Student: The target is a bacterial MerR family transcriptional regulator, with this sequence: MAVIRKKLFYKIGDVCKLCSIQPHVLRYWETEFTLLSPAKNRAGQRIYREKDLQLVQAIKQLLYQEGYTISGANKKLLDDGKSDLPLFKQSFKADQGPALSEIQKELEEILKILD

The starting binder is this nanobody: QVQLQESGGGLVQAGDSLRLSCTTSGSDFEDLTVGWFRQAPGEEREFGASILFYNIKFYADSVKGRFTISRDNAKNTVYLQMNSLKAEDTAVYYCAANTFGALREAEDYDYWGQGTQVTVSS

In silico complex, binder last:
Amino acid sequence: MAVIRKKLFYKIGDVCKLCSIQPHVLRYWETEFTLLSPAKNRAGQRIYREKDLQLVQAIKQLLYQEGYTISGANKKLLDDGKSDLPLFKQSFKADQGPALSEIQKELEEILKILD
Amino acid sequence: QVQLQESGGGLVQAGDSLRLSCTTSGSDFEDLTVGWFRQAPGEEREFGASILFYNIKFYADSVKGRFTISRDNAKNTVYLQMNSLKAEDTAVYYCAANTFGALREAEDYDYWGQGTQVTVSS
């Protein structure tokens, strides 16, 4: 594989080329995958970061190689993300059992760091 | 440039556990995909596990359920916890890194450590 030059941000066309995915599929995944939420610039264009590229590649692996359903892949990604990102958790010190609302809160804090 | 240094290898008996460490320097650690590969004598390098940003993890079928990959961003370190070790786990273990999200293919990783030997006696 050719060495890919890093950028601060990527447009949807760049992501689709680098990840071998059609734009309409990527847009659909944005509606289905909680962690895949690229920012938009003032013109309304999607702006992706390197971390979003990693996420797209992980989604491809789960769906196309490991046979996950979309809902199962989204759950896998959320489950992995909730426990072992101490640098990125604002709620790192919460001493509460996991509840759906607290899991969503943790994920929202991770997404803020990525923006 | 990213530099990787493995540690924690050694000689253990079948059924034992061992924890490998991969410490990184020179780049933003949290942006790295880190993978563990292993190579037995006369074999090609084999994927073991990888950890991406968002703590997303993938495992080879041969180690799933026995090996656990994790990261500690404060220490710039990725760990491979290897439980229930078997003689067939004997290999040189390499950590590798990339920023694009390389998952299972060794040729997609740009940075490599020197390797640490793990030997499992029966």
């Amino acid at each position: 594989m050719a060495v890919i030059r890093k950028k601060l941000f990527y447009k949807i066309g760049d992501v689709c080329k680098l990840c071998s995915i059609q734009p309409h599929v990527l847009r659909y995944w944005e509606t289905e995958f909680t962690l895949l939420s690229p920012a938009k610039n003032r013109a309304g264009q999607r702006i992706y970061r390197e971390k979003d590229l990693q996420l797209v590649q992980a989604i491809k692996q789960l769906l196309y190689q490991e046979g996950y359903t979309i809902s199962g892949a989204n759950k896998k990604l959320l489950d992995d993300g909730k426990s072992d990102l101490p640098l990125f958790k604002q709620s790192f010190k919460a001493d509460q059992g996991p509840a759906l609302s607290e899991i969503q809160k943790e994920l929202e804090e991770i997404l803020k760091i990525l923006d | 440039q990213v530099q990787l240094q493995e540690s924690g290898g050694g000689l253990v008996q079948a059924g034992d556990s061992l924890r490998l460490s991969c410490t990184t320097s020179g780049s933003d650690f949290e942006d790295l995909t880190v993978g563990w590969f292993r190579q037995a004598p006369g074999e090609e390098r084999e994927f073991g596990a990888s950890i991406l940003f968002y703590n997303i993890k993938f495992y080879a079928d041969s180690v799933k359920g026995r090996f656990t990959i994790s990261r500690d961003n404060a220490k710039n370190t990725v760990y491979l916890q290897m439980n229930s070790l078997k003689a067939e786990d004997t290999a040189v273990y390499y950590c590798a890194a990339n920023t694009f999200g390389a998952l299972r293919e060794a040729e997609d990783y740009d940075y490599w450590g020197q390797g640490t030997q793990v030997t499992v006696s029966s």

Tutor: All the structures and binding outcomes here are predictions, with no experimental measurements behind them.

Student: Numbering each chain sequentially, what happens with glutamate in place of the binder's Leu52, in CDR2?

Tutor: Predicted affinity decreases sharply. Leu52 rests against the target's Gln54, and with glutamate the nanobody has no reliable modelled pose. A likely reason is the cost of partly burying a charge where a nonpolar side chain sits. The starting design remains the running best.

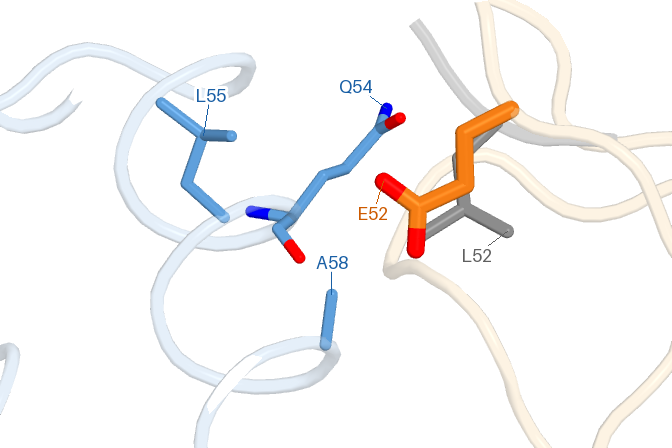
Glutamate in place of binder Leu52 near target Gln54, Leu55 and Ala58, with the old side chain gray, the new one orange and target residues blue. Throughout, dashed lines are the polar contacts of just the one model drawn; the text counts only contacts that most of the models share.

Student: And aspartate in place of Leu52?

Tutor: This too is predicted to be strongly deleterious. Again the leucine's contact with target Gln54 gives way to an uncertain pose. Since two acids of different length fare alike, charge seems to matter more than reach.

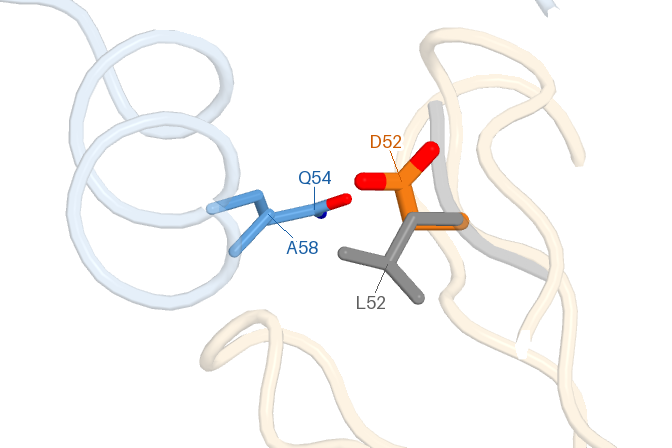
Aspartate in place of binder Leu52, overlaid on the earlier design's pose, with target Gln54 and Ala58.

Student: What about phenylalanine in place of Leu52?

Tutor: It is predicted to diminish binding, though less than the acids. The ring touches target Gln54 and Ala58, and binder Asn55 gains a hydrogen bond to target Ser83. However, the salt bridges from binder Asp31 and Lys57 to target Lys51 and Asp84 disappear, as does binder Phe100's contact with target Ile4. The ring may be too bulky to fit without disturbing its surroundings.

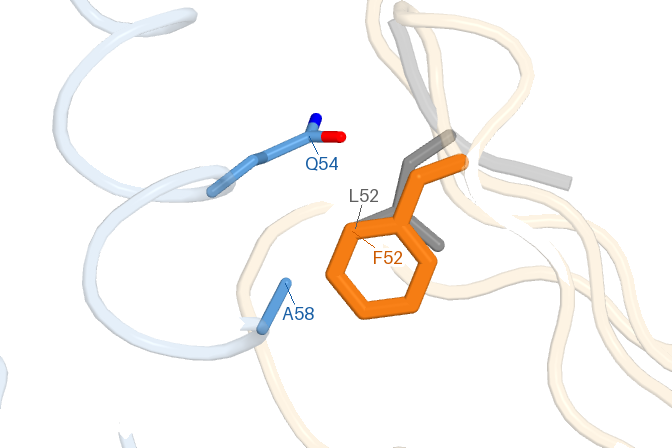
Phenylalanine in place of binder Leu52, beside target Gln54 and Ala58.

Student: How does valine in place of the binder's Tyr54, also in CDR2, fare?

Tutor: It is predicted to be neutral. Tyrosine lies against target Leu35 and Leu55, whereas valine meets target Lys51. Binder Asp31 trades its salt bridge for contact with target Glu50, and binder Phe100 leaves target Ile4. Gains and losses may cancel, and tyrosine stays.

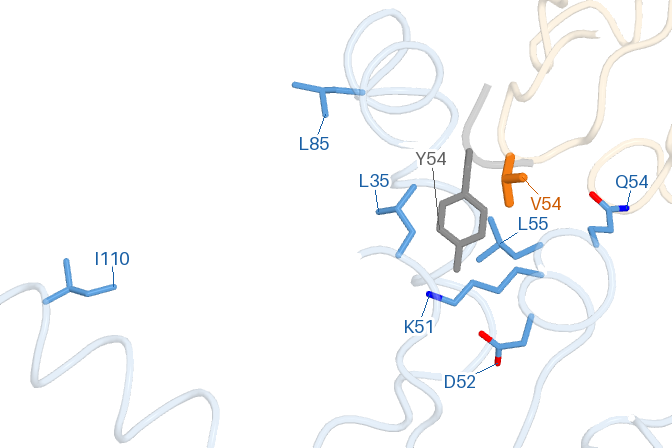
Valine in place of binder Tyr54, with target Leu35, Lys51 and Leu55.

Student: What does tyrosine in place of Asp110 do in the binder's CDR3?

Tutor: Predicted affinity is essentially unchanged. Neither side chain makes lasting contact with the target, which may be why. Elsewhere, binder Arg104 gains contact with target Gln61, while binder Asp31 loses its salt bridge and binder Thr33 its hydrogen bond to target Gln54. The substitution is not kept.

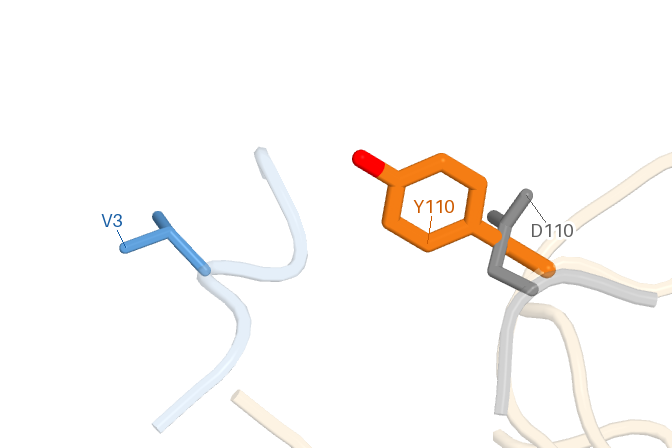
Tyrosine in place of binder Asp110, with target Val3.

Student: And aspartate in place of the binder's Phe53, in CDR2?

Tutor: That is computed to be unfavorable. Phe53 leans on target Lys51 and makes a backbone hydrogen bond to target Gln54, but the aspartate variant cannot be placed with confidence. An acid near a lysine sounds attractive, yet this position may depend on a ring covering the lysine's hydrocarbon stem.

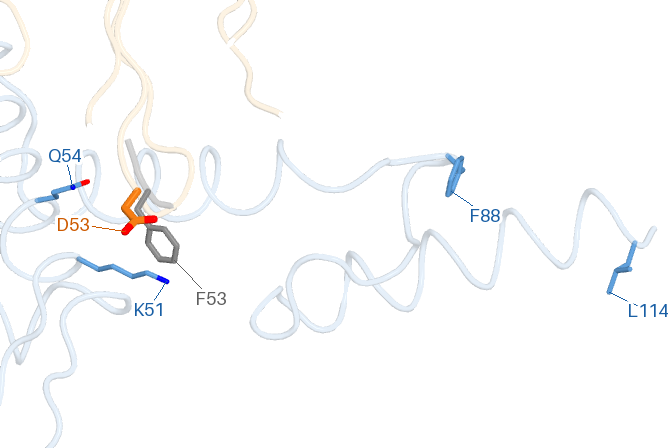
Aspartate in place of binder Phe53, with target Lys51 and Gln54.

Student: What comes of aspartate in place of Phe100, in the binder's CDR3?

Tutor: It is predicted to diminish binding greatly. Phe100 nestles among target Ile4, Leu18 and Leu53, and with aspartate no dependable pose emerges. A small, charged group is presumably a poor partner for that hydrophobic patch.

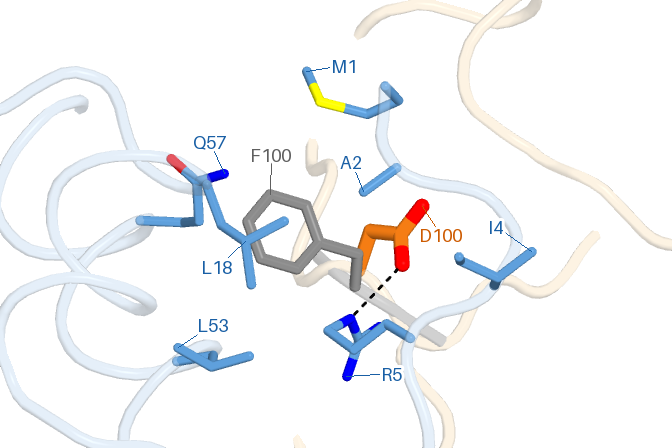
Aspartate in place of binder Phe100, with target Ile4, Leu18 and Leu53.

Student: How about asparagine in place of the binder's Tyr54?

Tutor: Predicted affinity decreases. Tyrosine's packing against target Leu35 and Leu55 gives way to a poorly defined complex. Since valine is tolerated in this same design, the trouble is probably asparagine's polarity more than its smaller size.

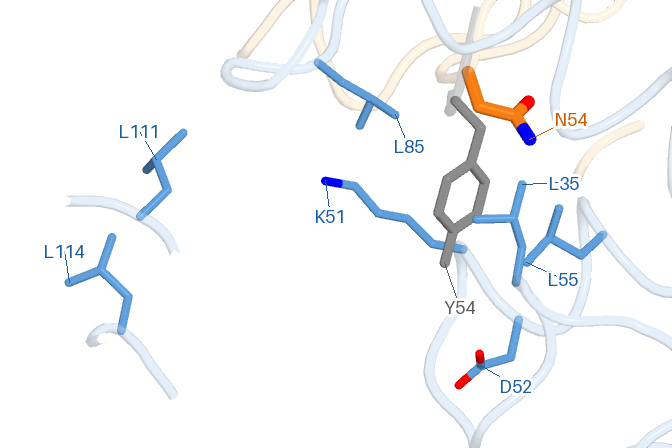
Asparagine in place of binder Tyr54, with target Leu35, Lys51 and Leu55.

Student: What happens with isoleucine in place of Thr33, in the binder's CDR1?

Tutor: This is predicted to boost binding, and the variant becomes the running best. Threonine's hydrogen bond to target Gln54 is replaced by packing against the same residue. Binder Asn55 gains a hydrogen bond to target Ser83, while the salt bridges to target Lys51 and Asp84 and the contact with target Ile4 go. The same changes accompany phenylalanine at binder position 52, so the benefit plausibly comes from isoleucine's own fit. Even a polar residue like glutamine offers surface to pack against.

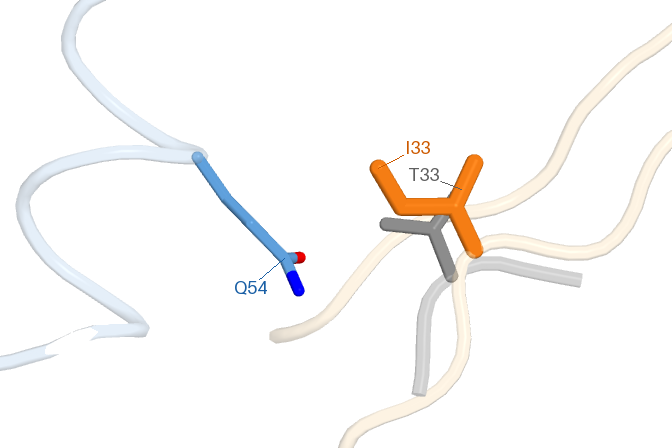
Isoleucine in place of binder Thr33, beside target Gln54.

Student: On that design, what does valine in place of Leu103 in CDR3 do?

Tutor: The predicted effect is neutral. Both side chains touch target Gln61, so the shorter one apparently suffices. Binder Asn55 switches its hydrogen bond from target Ser83 to Asp84, and binder Lys57 regains its salt bridge to that aspartate. Leucine stays.

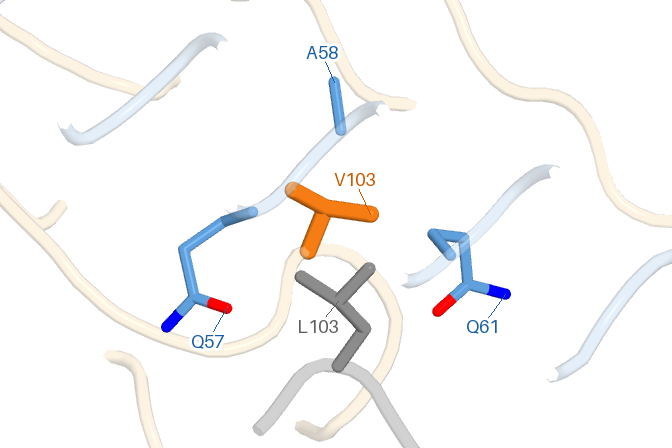
Valine in place of binder Leu103, with target Gln57, Ala58 and Gln61.

Student: And tyrosine in place of the binder's Phe53?

Tutor: Predicted affinity increases greatly, so Tyr53 joins Ile33 in the running best. Tyrosine keeps both the packing against target Lys51 and the backbone hydrogen bond to target Gln54. Binder Lys57 recovers its salt bridge with target Asp84, and binder Asn55 loses its bond to target Ser83. The hydroxyl may suit the polar surroundings, but the contacts do not explain so large a gain.

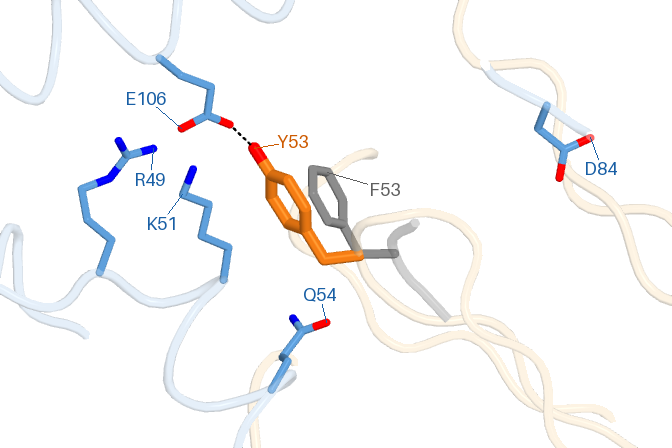
Tyrosine in place of binder Phe53, with target Arg49, Lys51 and Gln54.

Student: What about arginine in place of that Tyr53?

Tutor: It is computed to be highly unfavorable. Arginine still touches target Lys51 but lacks the backbone hydrogen bond to target Gln54. Binder Tyr54 also leaves target Leu35, and the salt bridge to target Asp84 breaks. A positive charge beside a lysine may be repelled, and with aspartate also faring poorly, an uncharged ring looks preferable.

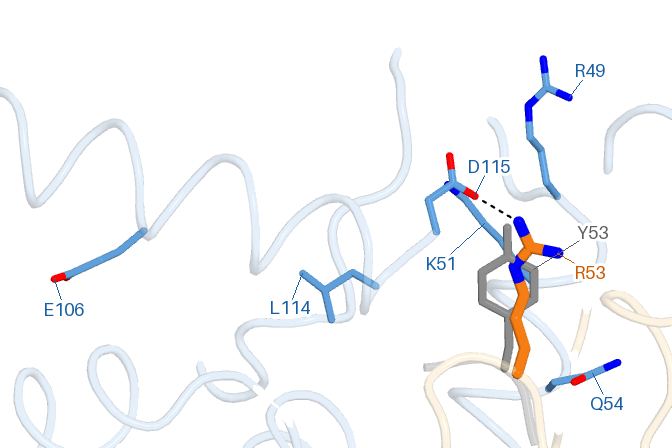
Arginine in place of binder Tyr53, with target Arg49, Lys51 and Gln54.

Student: How does alanine in place of Ile56, in the binder's CDR2, turn out?

Tutor: Predicted affinity decreases steeply. Isoleucine sits against target Ala58 and Leu77, while alanine only grazes target Leu77 and Asp80. Binder Tyr54 and Phe58 also lose contact with target Lys51 and Glu66, respectively. A lone methyl group probably leaves this hydrophobic spot underfilled.

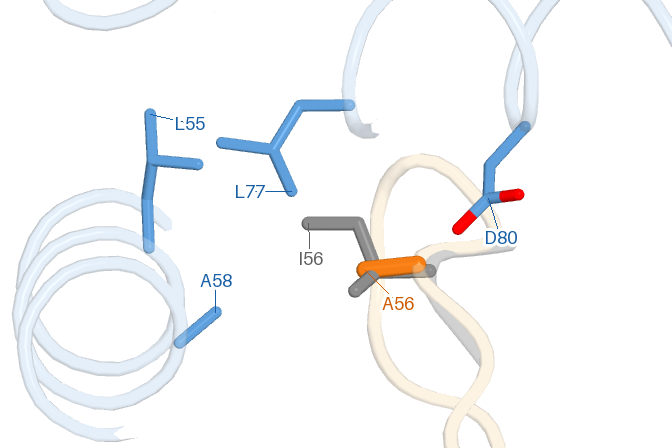
Alanine in place of binder Ile56, with target Ala58, Leu77 and Asp80.

Student: And aspartate in place of the binder's Leu103?

Tutor: That substitution is predicted to be severely deleterious. In the running best, leucine touches target Ala58 and Gln61, whereas aspartate holds no persistent contact. Taken with the valine variant, this suggests that the position allows some change in size but needs a nonpolar side chain.

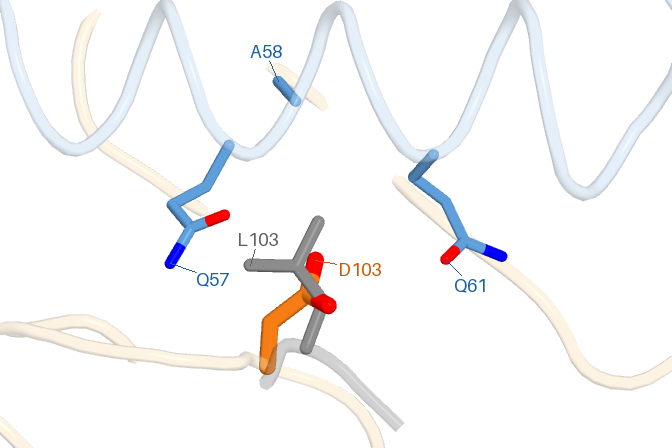
Aspartate in place of binder Leu103, with target Gln57, Ala58 and Gln61.

Student: What does tryptophan in place of the binder's Ile33 do?

Tutor: It is predicted to diminish binding markedly. Tryptophan reaches target Gln57 as well as Gln54, but binder Thr99 loses its backbone hydrogen bond to that Gln54, and binder Lys57 its salt bridge. The large ring probably crowds a space that isoleucine fits, so touching more residues need not help.

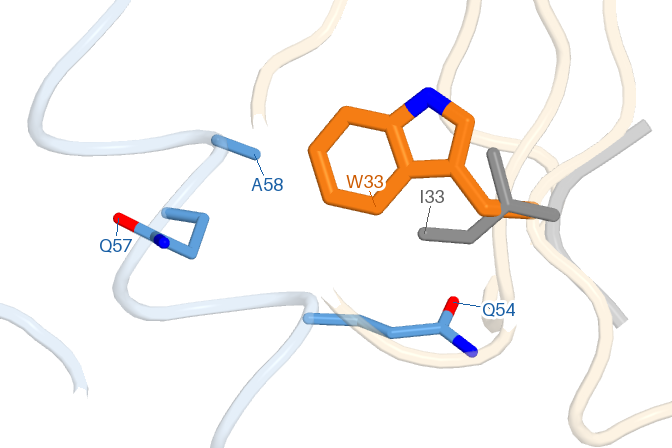
Tryptophan in place of binder Ile33, with target Gln54, Gln57 and Ala58.

Student: How about tyrosine in place of Leu32, in the binder's CDR1?

Tutor: This one is predicted to be neutral. Either residue merely brushes target Gln54, and the only addition is a contact between binder Arg104 and target Gln61. The side chain seems peripheral to the interface, and leucine is retained.

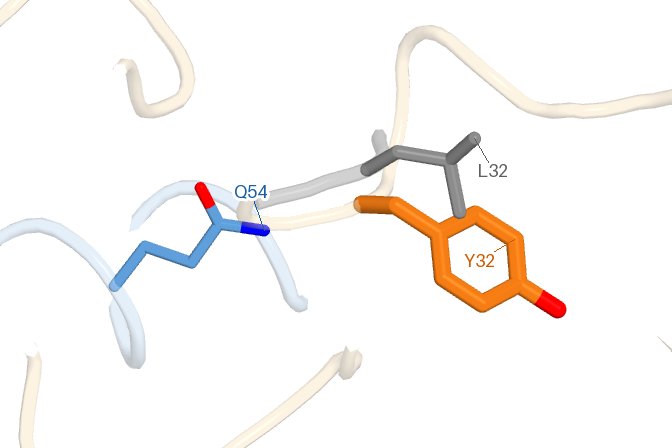
Tyrosine in place of binder Leu32, with target Gln54.

Student: What happens with glycine in place of Asn98, in the binder's CDR3?

Tutor: It is predicted to be beneficial, and Gly98 enters the running best. Neither residue steadily touches the target, but the pose shifts. Binder Asp31 and Thr99 now meet target Glu50, and binder Phe100 makes a backbone hydrogen bond to it, while Thr99 gives up its backbone bond to target Gln54. The effect looks indirect, with glycine's backbone freedom perhaps letting the loop settle differently.

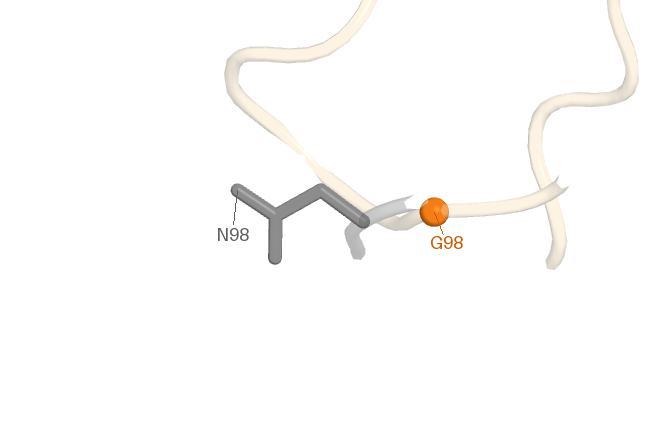
Glycine in place of binder Asn98, with no target residue near enough to draw.

Student: And isoleucine in place of the binder's Tyr54?

Tutor: That is computed to be very unfavorable, so tyrosine stays. Isoleucine keeps tyrosine's contacts with target Lys51 and Leu55 but misses Leu35. The pose shifts, separating binder Ile56 from target Ala58 and binder Thr99 from target Glu50. Valine also misses Leu35 yet is neutral in the starting design, so that loss alone is no explanation. The running best may depend more on the ring than the starting design does.

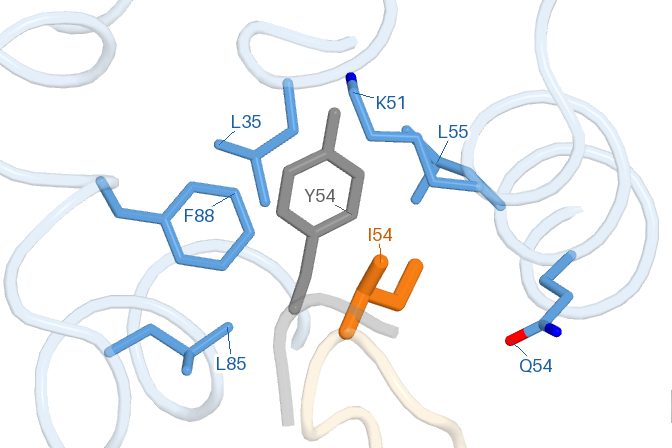
Isoleucine in place of binder Tyr54, with target Leu35, Lys51 and Leu55.

Student: Which design is best overall?

Tutor: It has isoleucine in place of Thr33, tyrosine in place of Phe53 and glycine in place of Asn98. Its predicted binding is far better than the starting design's, and its interface is modelled with confidence. Its sequence is: QVQLQESGGGLVQAGDSLRLSCTTSGSDFEDLIVGWFRQAPGEEREFGASILYYNIKFYADSVKGRFTISRDNAKNTVYLQMNSLKAEDTAVYYCAAGTFGALREAEDYDYWGQGTQVTVSS

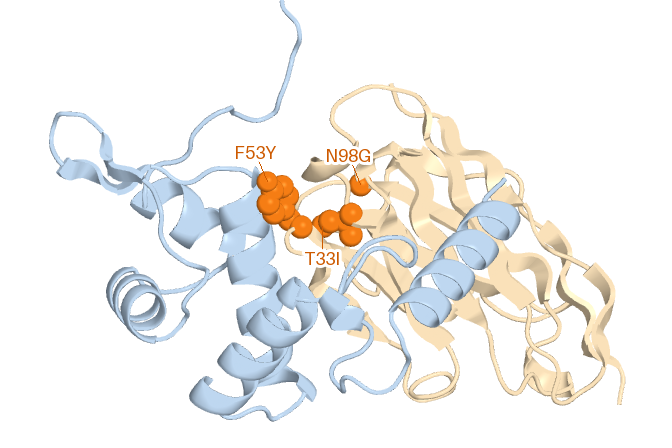
The whole final complex, with the target pale blue, the binder pale orange and side chains that differ from the start as orange spheres.

Student: So what does this target want from a binder?

Tutor: The predictions favor well-sized nonpolar and aromatic side chains against a mostly helical site. Around target Gln54, they favor medium aliphatic residues, the binder's Ile33 and Leu52. Binder position 53 does best with tyrosine against target Lys51, and tyrosine is the safest choice at binder position 54, reaching target Leu35 and Leu55. Binder Ile56 supplies hydrophobic bulk against target Ala58 and Leu77.

In CDR3, the predictions favor Phe100 against target Leu18, Cys19 and Leu53, leucine or valine at binder position 103 beside target Gln61, and glycine at binder position 98, with the loop making backbone hydrogen bonds to target Glu50 and Gln57. Binder Lys57, Phe58 and Arg104 also hold contacts, including Arg104's salt bridge to target Glu66, though no variant tests them.

In the binder, the predictions argue against acids at positions 52, 53, 100 and 103, arginine at 53, asparagine or isoleucine at 54, large rings at 33 and 52, and trimming position 56 to alanine.